The starting design was an 85-residue helical minibinder set against uracil-DNA glycosylase from Nitrospirota, or possibly one domain of that enzyme.

Target sequence: MSFKCQHMKGCSMYNFITTSVRIIQLQPFLDEYCMNPDKYKECARYKIKEKGGKSPDNLLPDGKILKI

Starting binder: SLEEIAKIVVEKVKELQKKYPDATEKEIKKMVAKAISDATEDLTDKEFKKVIKIALDIAKQQPDKDSKWMKIFIKFLEEALKLAS

Every structure and binding outcome here was computed, and none was measured.

The binder's second, third and fourth helices gathered around a helical stretch of the target. Binder residues Ile36, Phe48, Ile52, Phe76, Leu77, Ala80 and Ala84 formed a nonpolar cradle for the target's Val21 and Ile24. At its edges, binder Asp45 made a salt bridge with target Arg22, and binder Lys29 had a backbone hydrogen bond with target Gln27. Each variant was built on the best design so far and compared with it.

## Variant 1: Ile52 to Arg

Ile52, on the binder's third helix, rested against the target's Val21 and Ile24. Changing it to Arg was predicted to be strongly deleterious, and the edit was dropped. No reliable binding arrangement emerged, probably because a long, charged side chain is costly to bury between nonpolar ones.

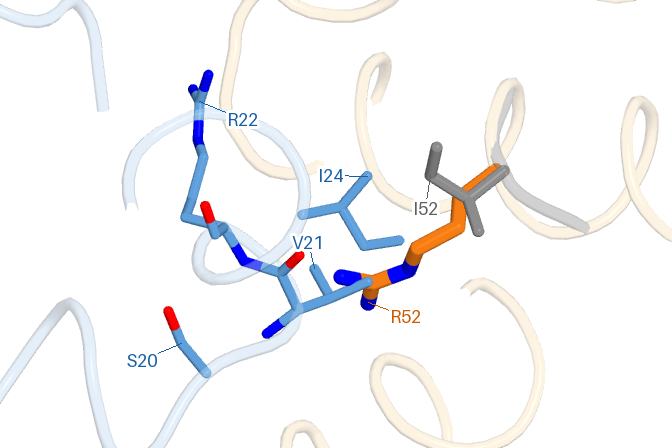
Ile52 to Arg, overlaid on the earlier pose, with the old side chain gray, the new one orange, and target Ser20, Val21, Arg22 and Ile24 blue. Dashes in these pictures mark polar contacts in a single prediction; a bond that most other predictions lack is treated as absent in the text.

## Variant 2: Phe76 to Tyr

This edit added a hydroxyl to the binder's Phe76, a fourth-helix residue touching target Ile24 and Gln27. The variant came out behind in the prediction and was set aside. Tyr kept only the Ile24 contact, and binder Lys29 lost its hydrogen bond to Gln27, although binder Thr40 gained one to target Gln25. The larger, more polar ring may have shifted this edge of the interface.

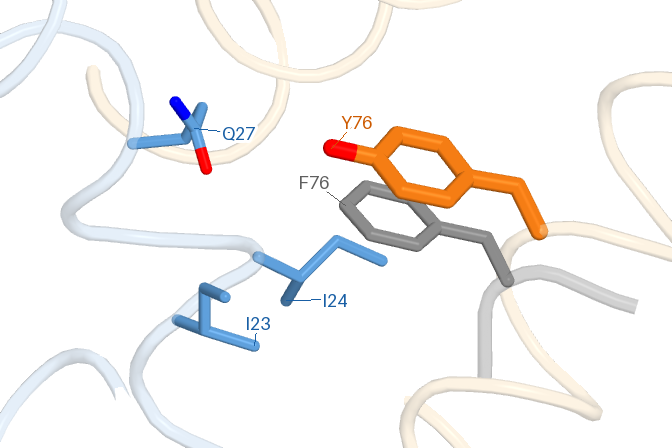
Phe76 to Tyr beside target Ile23, Ile24 and Gln27.

## Variant 3: Phe48 to Leu and Ile52 to Val

Two third-helix residues shrank together: Phe48, which contacted target Val21, Arg22 and Gln25, and Ile52, which contacted Val21 and Ile24. Predicted affinity rose, and this became the best design so far.

Leu48 kept the ring's partners and added Ile24, while Val52 only grazed the target. Binder Lys30 gained contact with target Pro28 and a salt bridge to Glu32, and binder Thr40 hydrogen-bonded to Gln25, though Lys29 lost its bond to target Gln27. Smaller nonpolar side chains may have let the target settle in better, but neither edit can be credited alone.

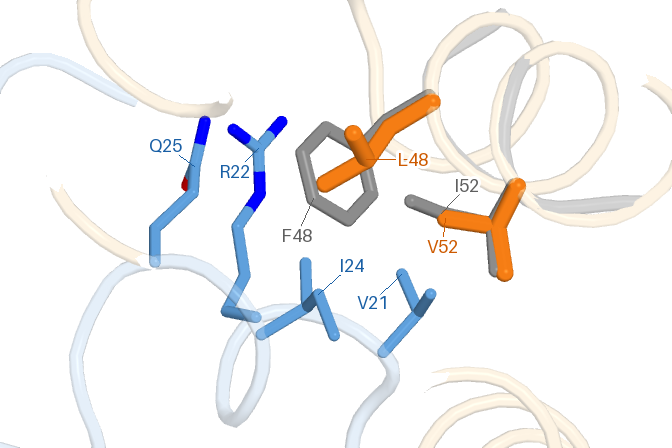
Phe48 to Leu and Ile52 to Val near target Val21, Arg22, Ile24 and Gln25, with the old binder overlaid on the new pose.

## Variant 4: Ala80 to Val

Val replaced Ala80, whose methyl group on the fourth helix met target Val21 and Ile24. The result was a large predicted loss, so Ala stayed. The binder could not be placed with confidence, which suggests that this spot had no room for a branched side chain.

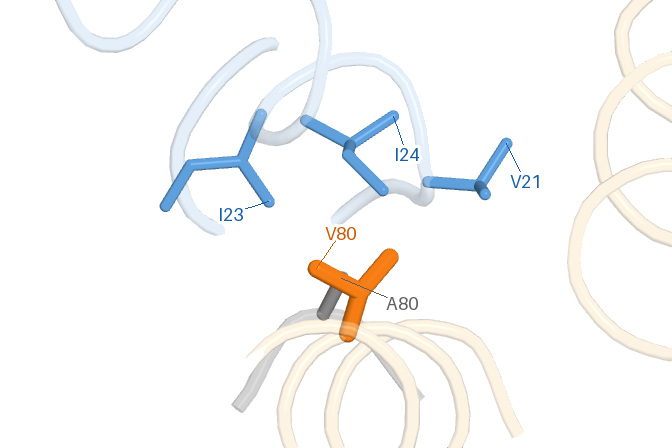
Ala80 to Val with target Val21, Ile23 and Ile24.

## Variant 5: Leu48 to Gly

This edit removed the binder's Leu48 side chain, which lay against target Val21, Arg22, Ile24 and Gln25. The variant was predicted to bind far more weakly and was discarded. It gave no well-defined complex. Gly probably left a hole in the middle of the interface, and its flexibility may also have loosened the third helix.

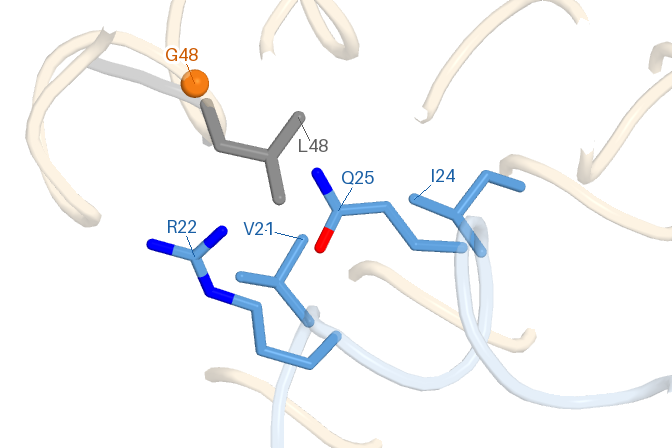
Leu48 to Gly, overlaid on the earlier pose, with target Val21, Arg22, Ile24 and Gln25.

## Variant 6: Leu77 to Ile

Leu77, touching target Ile24 from the fourth helix, was exchanged for its isomer. Predicted affinity fell sharply, and Leu was retained. Ile77 hardly reached Ile24, and binder Leu48 lost contact with that residue too, even as Val52 picked it up. Moving the branch closer to the backbone apparently spoiled the fit despite the unchanged volume.

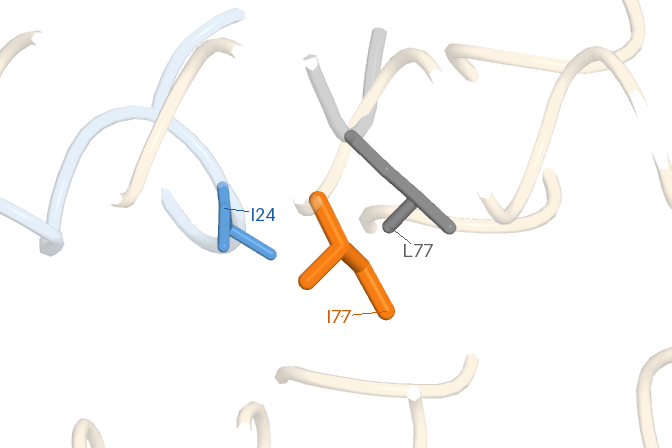
Leu77 to Ile next to target Ile24.

## Variant 7: Phe76 to Val

The binder's Phe76, by now in contact with target Ile23, Ile24 and Gln27, was cut down to Val. This came out far behind in the prediction and was not kept. With no dependable placement to inspect, a plausible reading is that Val was too short, or that its branched beta carbon suited this helical site poorly.

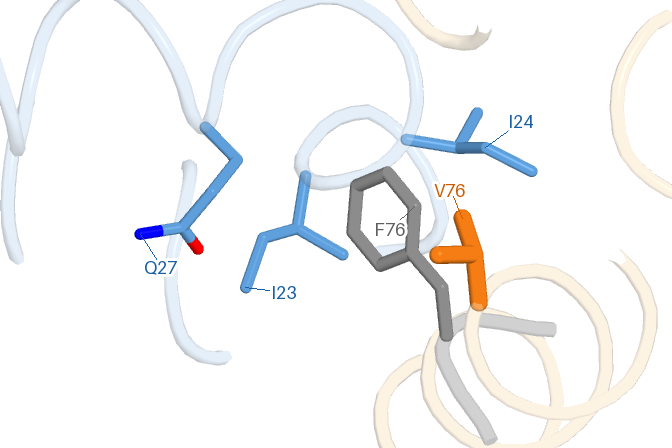
Phe76 to Val near target Ile23, Ile24 and Gln27.

## Variant 8: Lys49 to Phe and Ala84 to Leu

Lys49 on the third helix only brushed target Val21, while Ala84 on the fourth sat directly against it. Changing them to Phe and Leu brought a large predicted loss, and both edits were dropped. No convincing complex formed. Crowding around Val21 is a reasonable guess, though either edit could have been responsible.

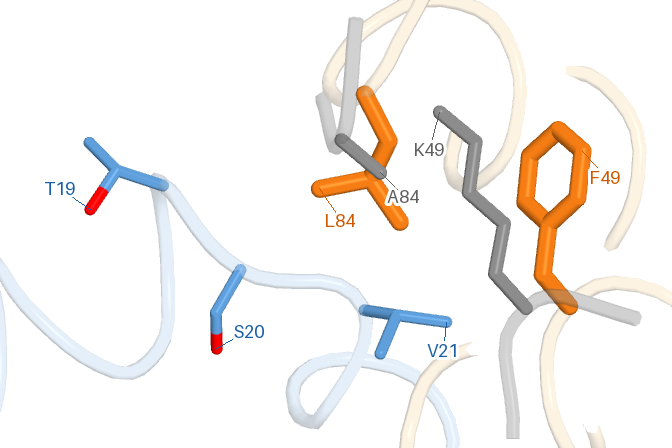
Lys49 to Phe and Ala84 to Leu with target Thr19, Ser20 and Val21.

## Variant 9: Glu41 to Trp

Trp replaced Glu41, a binder loop residue in marginal contact with target Lys67. The edit was predicted to be deleterious and was left behind. Trp reached target Leu60 and Lys64, and binder Thr40 gained a backbone hydrogen bond with target Gln25, while binder Phe76 lost target Ile23. These contacts do not clearly explain the outcome.

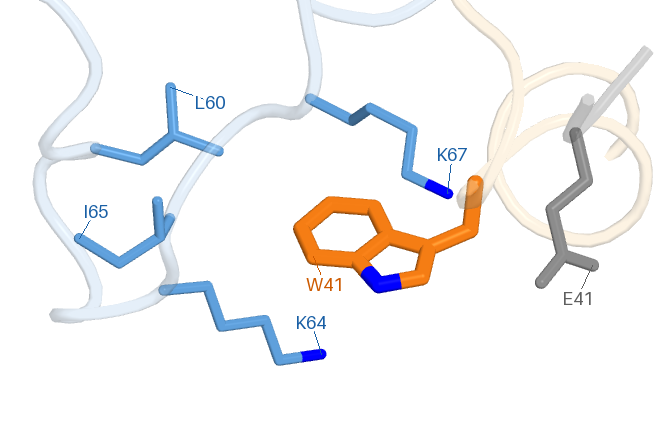
Glu41 to Trp beside target Leu60, Lys64, Ile65 and Lys67.

## Variant 10: Ala33 to Leu and Leu83 to Asn

Ala33 on the second helix touched target Gln25 and Pro28, and Leu83 on the fourth touched Thr18, Ser20 and Ile23. With Leu and Asn in their places, predicted affinity fell steeply, and neither was carried forward.

Leu33 met target Ile24 and Pro28, and Asn83 met Thr18, Thr19 and Ile23. The salt bridges from binder Lys30 to target Glu32 and from binder Asp42 to target Lys67 disappeared. Bulk at 33 may have displaced the second helix, or polar Asn may have been a poor partner for Ile23.

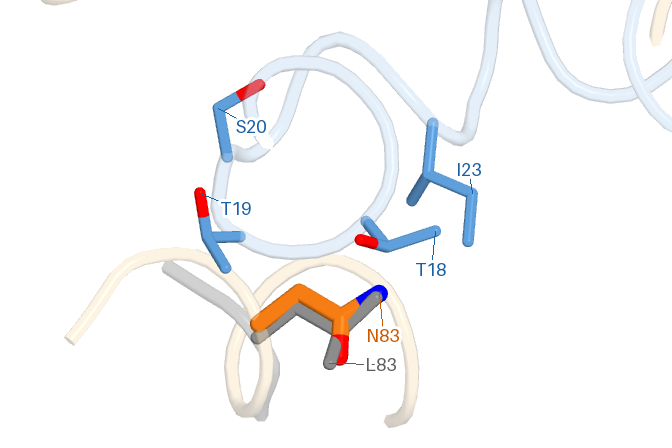
Leu83 to Asn with target Thr18, Thr19, Ser20 and Ile23.

## Variant 11: Asp45 to Tyr

Asp45, the third-helix residue salt-bridged to target Arg22, became Tyr. The variant was predicted to bind much more weakly, so Asp remained. Its position on the target was uncertain. A bulky neutral ring cannot supply the charge pairing, which probably helped to orient the binder.

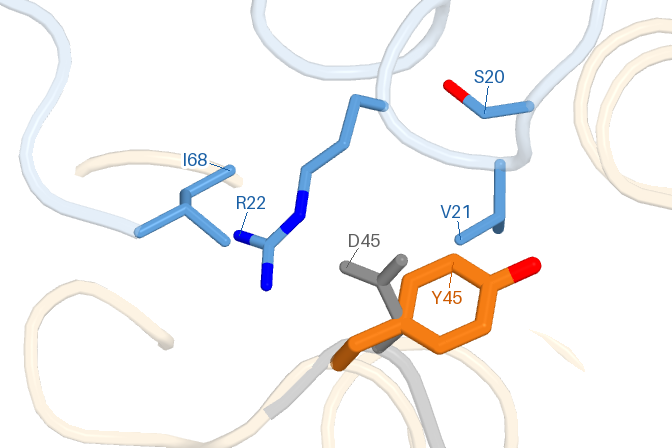
Asp45 to Tyr, overlaid on the earlier pose, near target Ser20, Val21, Arg22 and Ile68.

## Variant 12: Phe76 to Leu

Here Leu replaced the binder's Phe76 ring, which lay against target Ile23, Ile24 and Gln27. This was a predicted gain, making the variant the best design so far.

Leu76 touched only Gln27, but binder Lys29 now leaned on Gln27, recovered its backbone hydrogen bond there and formed a salt bridge with target Asp31. Binder Lys30 lost target Pro28, and binder Asp42 lost its bridge to Lys67. A more compact side chain may have let Lys29 close in, outweighing those losses.

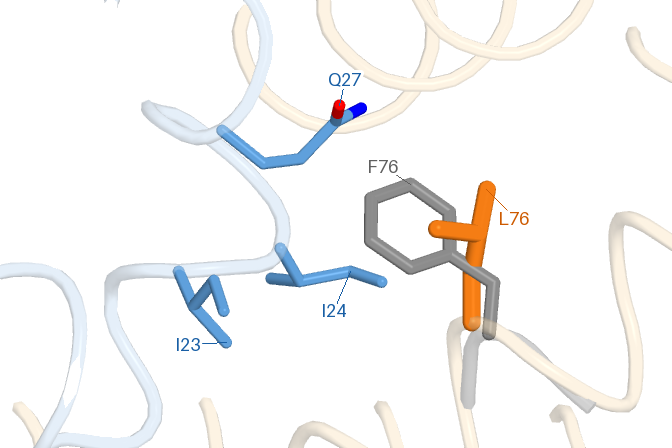
Phe76 to Leu with target Ile23, Ile24 and Gln27.

## Variant 13: Leu48 to Gln

The binder's Leu48, still nestled among target Val21, Arg22, Ile24 and Gln25, was changed to Gln. The edit was predicted to be severely deleterious and was rejected. No trustworthy binding mode was found. Gln is close to Leu in size, so the likely problem was burying a polar amide in a nonpolar site.

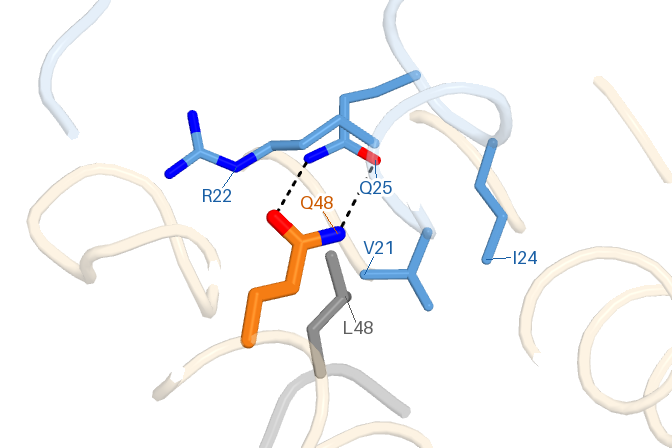
Leu48 to Gln among target Val21, Arg22, Ile24 and Gln25.

## Variant 14: Lys29 to Thr

Thr replaced Lys29, which linked the second helix to target Gln27 and Asp31. The variant came out far behind in the prediction, and Lys stayed. Thr still touched Gln27 but made neither the hydrogen bond nor the salt bridge. Binder Leu48 and Leu77 left target Ile24, while Val52 and Ala80 gained target Val21, suggesting that losing the polar links also shifted the core.

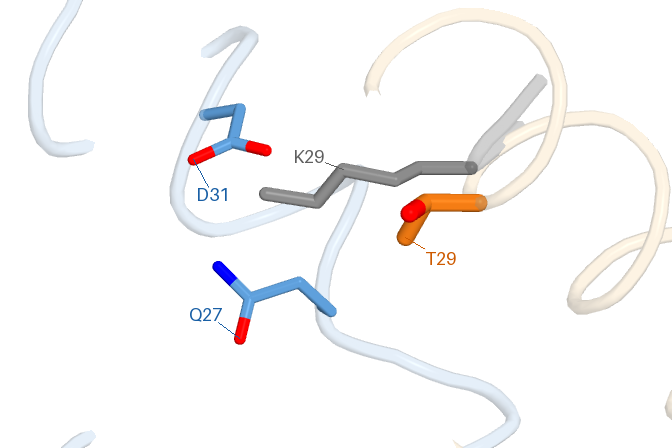
Lys29 to Thr beside target Gln27 and Asp31.

## Variant 15: Leu76 to Ile

The binder's Leu76, resting on target Gln27, became Ile. A large predicted loss followed, and the edit was dropped. As with Val here, the complex was poorly defined. Because Ile matches Leu in size, the beta branching it shares with Val seems the likelier cause.

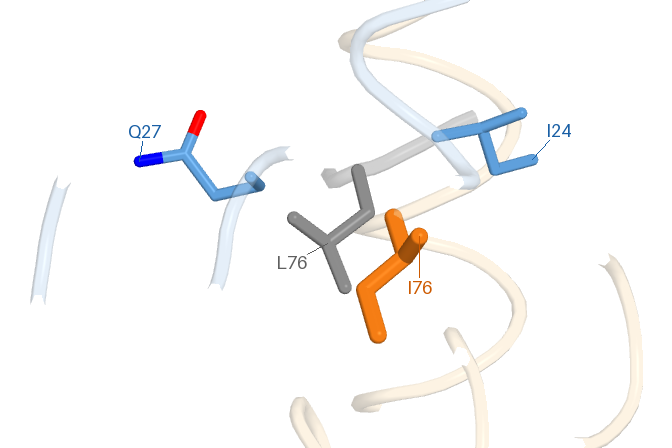
Leu76 to Ile near target Ile24 and Gln27.

## Variant 16: Leu76 to Met

The same Leu76, with its contact to target Gln27, was next changed to unbranched Met. Predicted affinity fell, so Leu was kept. Met touched target Ile24 instead, and binder Lys29 lost its links to Gln27 and Asp31. A new hydrogen bond from binder Ser37 to the backbone of target Gln25 apparently did not make up for them.

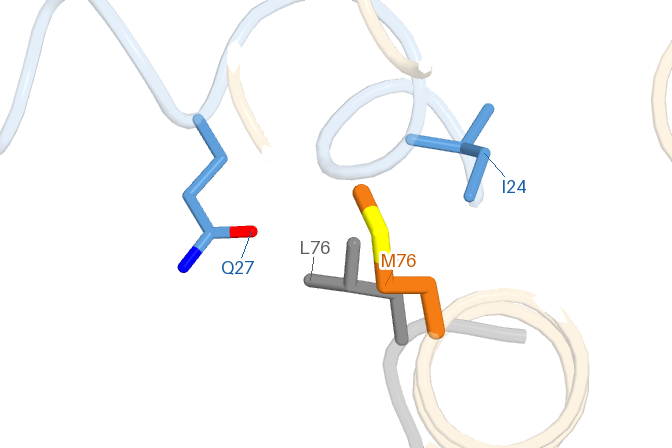
Leu76 to Met near target Ile24 and Gln27.

## Variant 17: Lys29 to Gln and Lys30 to Arg

On the second helix, Lys29 engaged target Gln27 and Asp31, and Lys30 paired with target Glu32. With Gln and Arg there, the binder was predicted to bind far more weakly, and both lysines were retained.

Gln29 touched Gln27 without the hydrogen bond or the Asp31 bridge, and Arg30 only skimmed target Pro28 and Glu32 despite keeping the charge. Binder Leu48 also lost target Ile24. The missing salt bridges probably mattered, but the two edits cannot be separated.

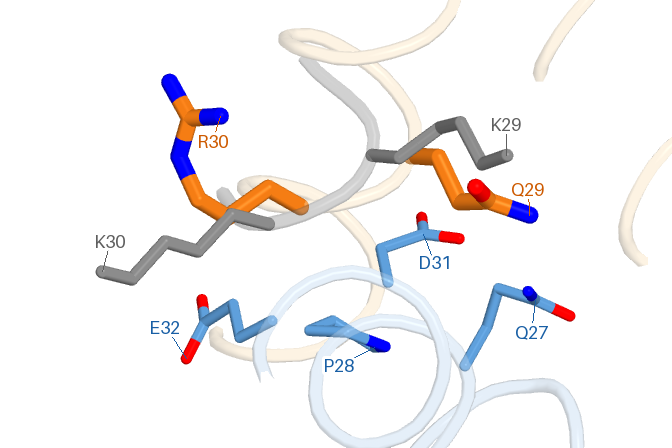
Lys29 to Gln and Lys30 to Arg with target Gln27, Pro28, Asp31 and Glu32.

## Variant 18: Leu83 to Val

Leu83, near the end of the fourth helix and touching target Thr18 and Ile23, was shortened to Val. The edit was predicted to be beneficial and was kept. Val held on to Ile23 and exchanged Thr18 for Thr19, with no contact changes elsewhere. A compact nonpolar group may fit this edge better, though so small a shift explains little.

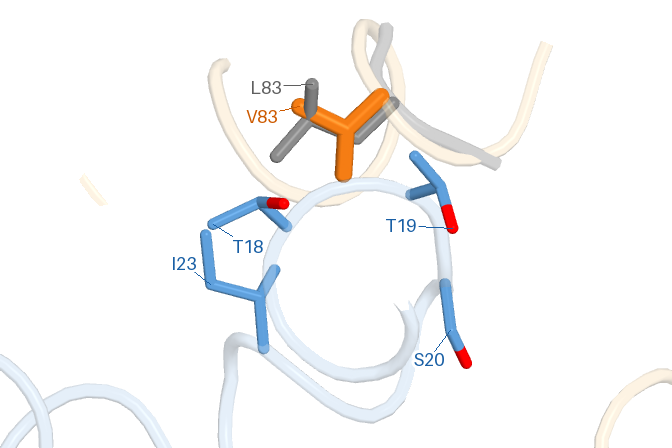
Leu83 to Val beside target Thr18, Thr19, Ser20 and Ile23.

## What the predictions favor

The best design overall was variant 18, which came out far ahead of the start in the prediction. It carried Phe48 to Leu, Ile52 to Val, Phe76 to Leu and Leu83 to Val.

Final binder: SLEEIAKIVVEKVKELQKKYPDATEKEIKKMVAKAISDATEDLTDKELKKVVKIALDIAKQQPDKDSKWMKIFIKLLEEALKVAS

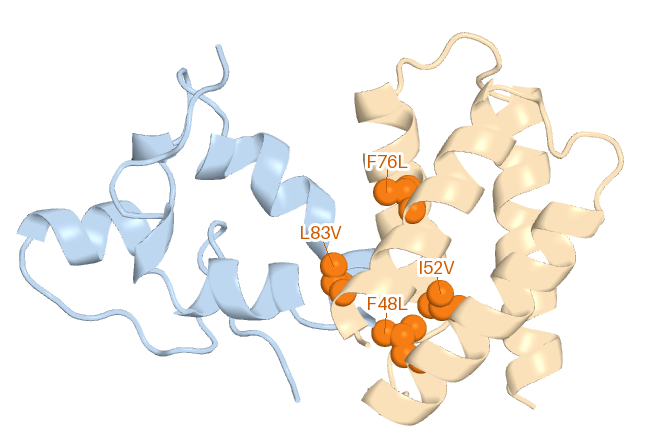
The final complex, with the target pale blue, the binder pale orange and side chains that differ from the start shown as orange spheres.

The predictions favored a closely fitted nonpolar cradle around the target's Val21 and Ile24, built from binder Ile36, Leu48 and Leu77, with small Ala residues at 80 and 84. Binder position 76 did best as Leu against target Gln27, and position 83 as Val against target Thr19 and Ile23. Every retained edit made a nonpolar side chain smaller while keeping it nonpolar.

Around that core, they favored complementary charges: binder Lys29 and Lys30 opposite target Asp31 and Glu32, and binder Asp45 opposite target Arg22. Hydrogen bonds from binder Lys29, Thr40 and Leu43 to target Gln27, Gln25 and Arg22, respectively, completed the rim.

On the binder, the predictions argued against Arg at 52, Gly or Gln at 48, beta-branched residues at 76, 77 and 80, Trp at 41, and edits that gave up the salt bridges at 29 and 45. Extra bulk at 33, 49 or 84 also looked unfavorable, but that evidence came only from paired edits.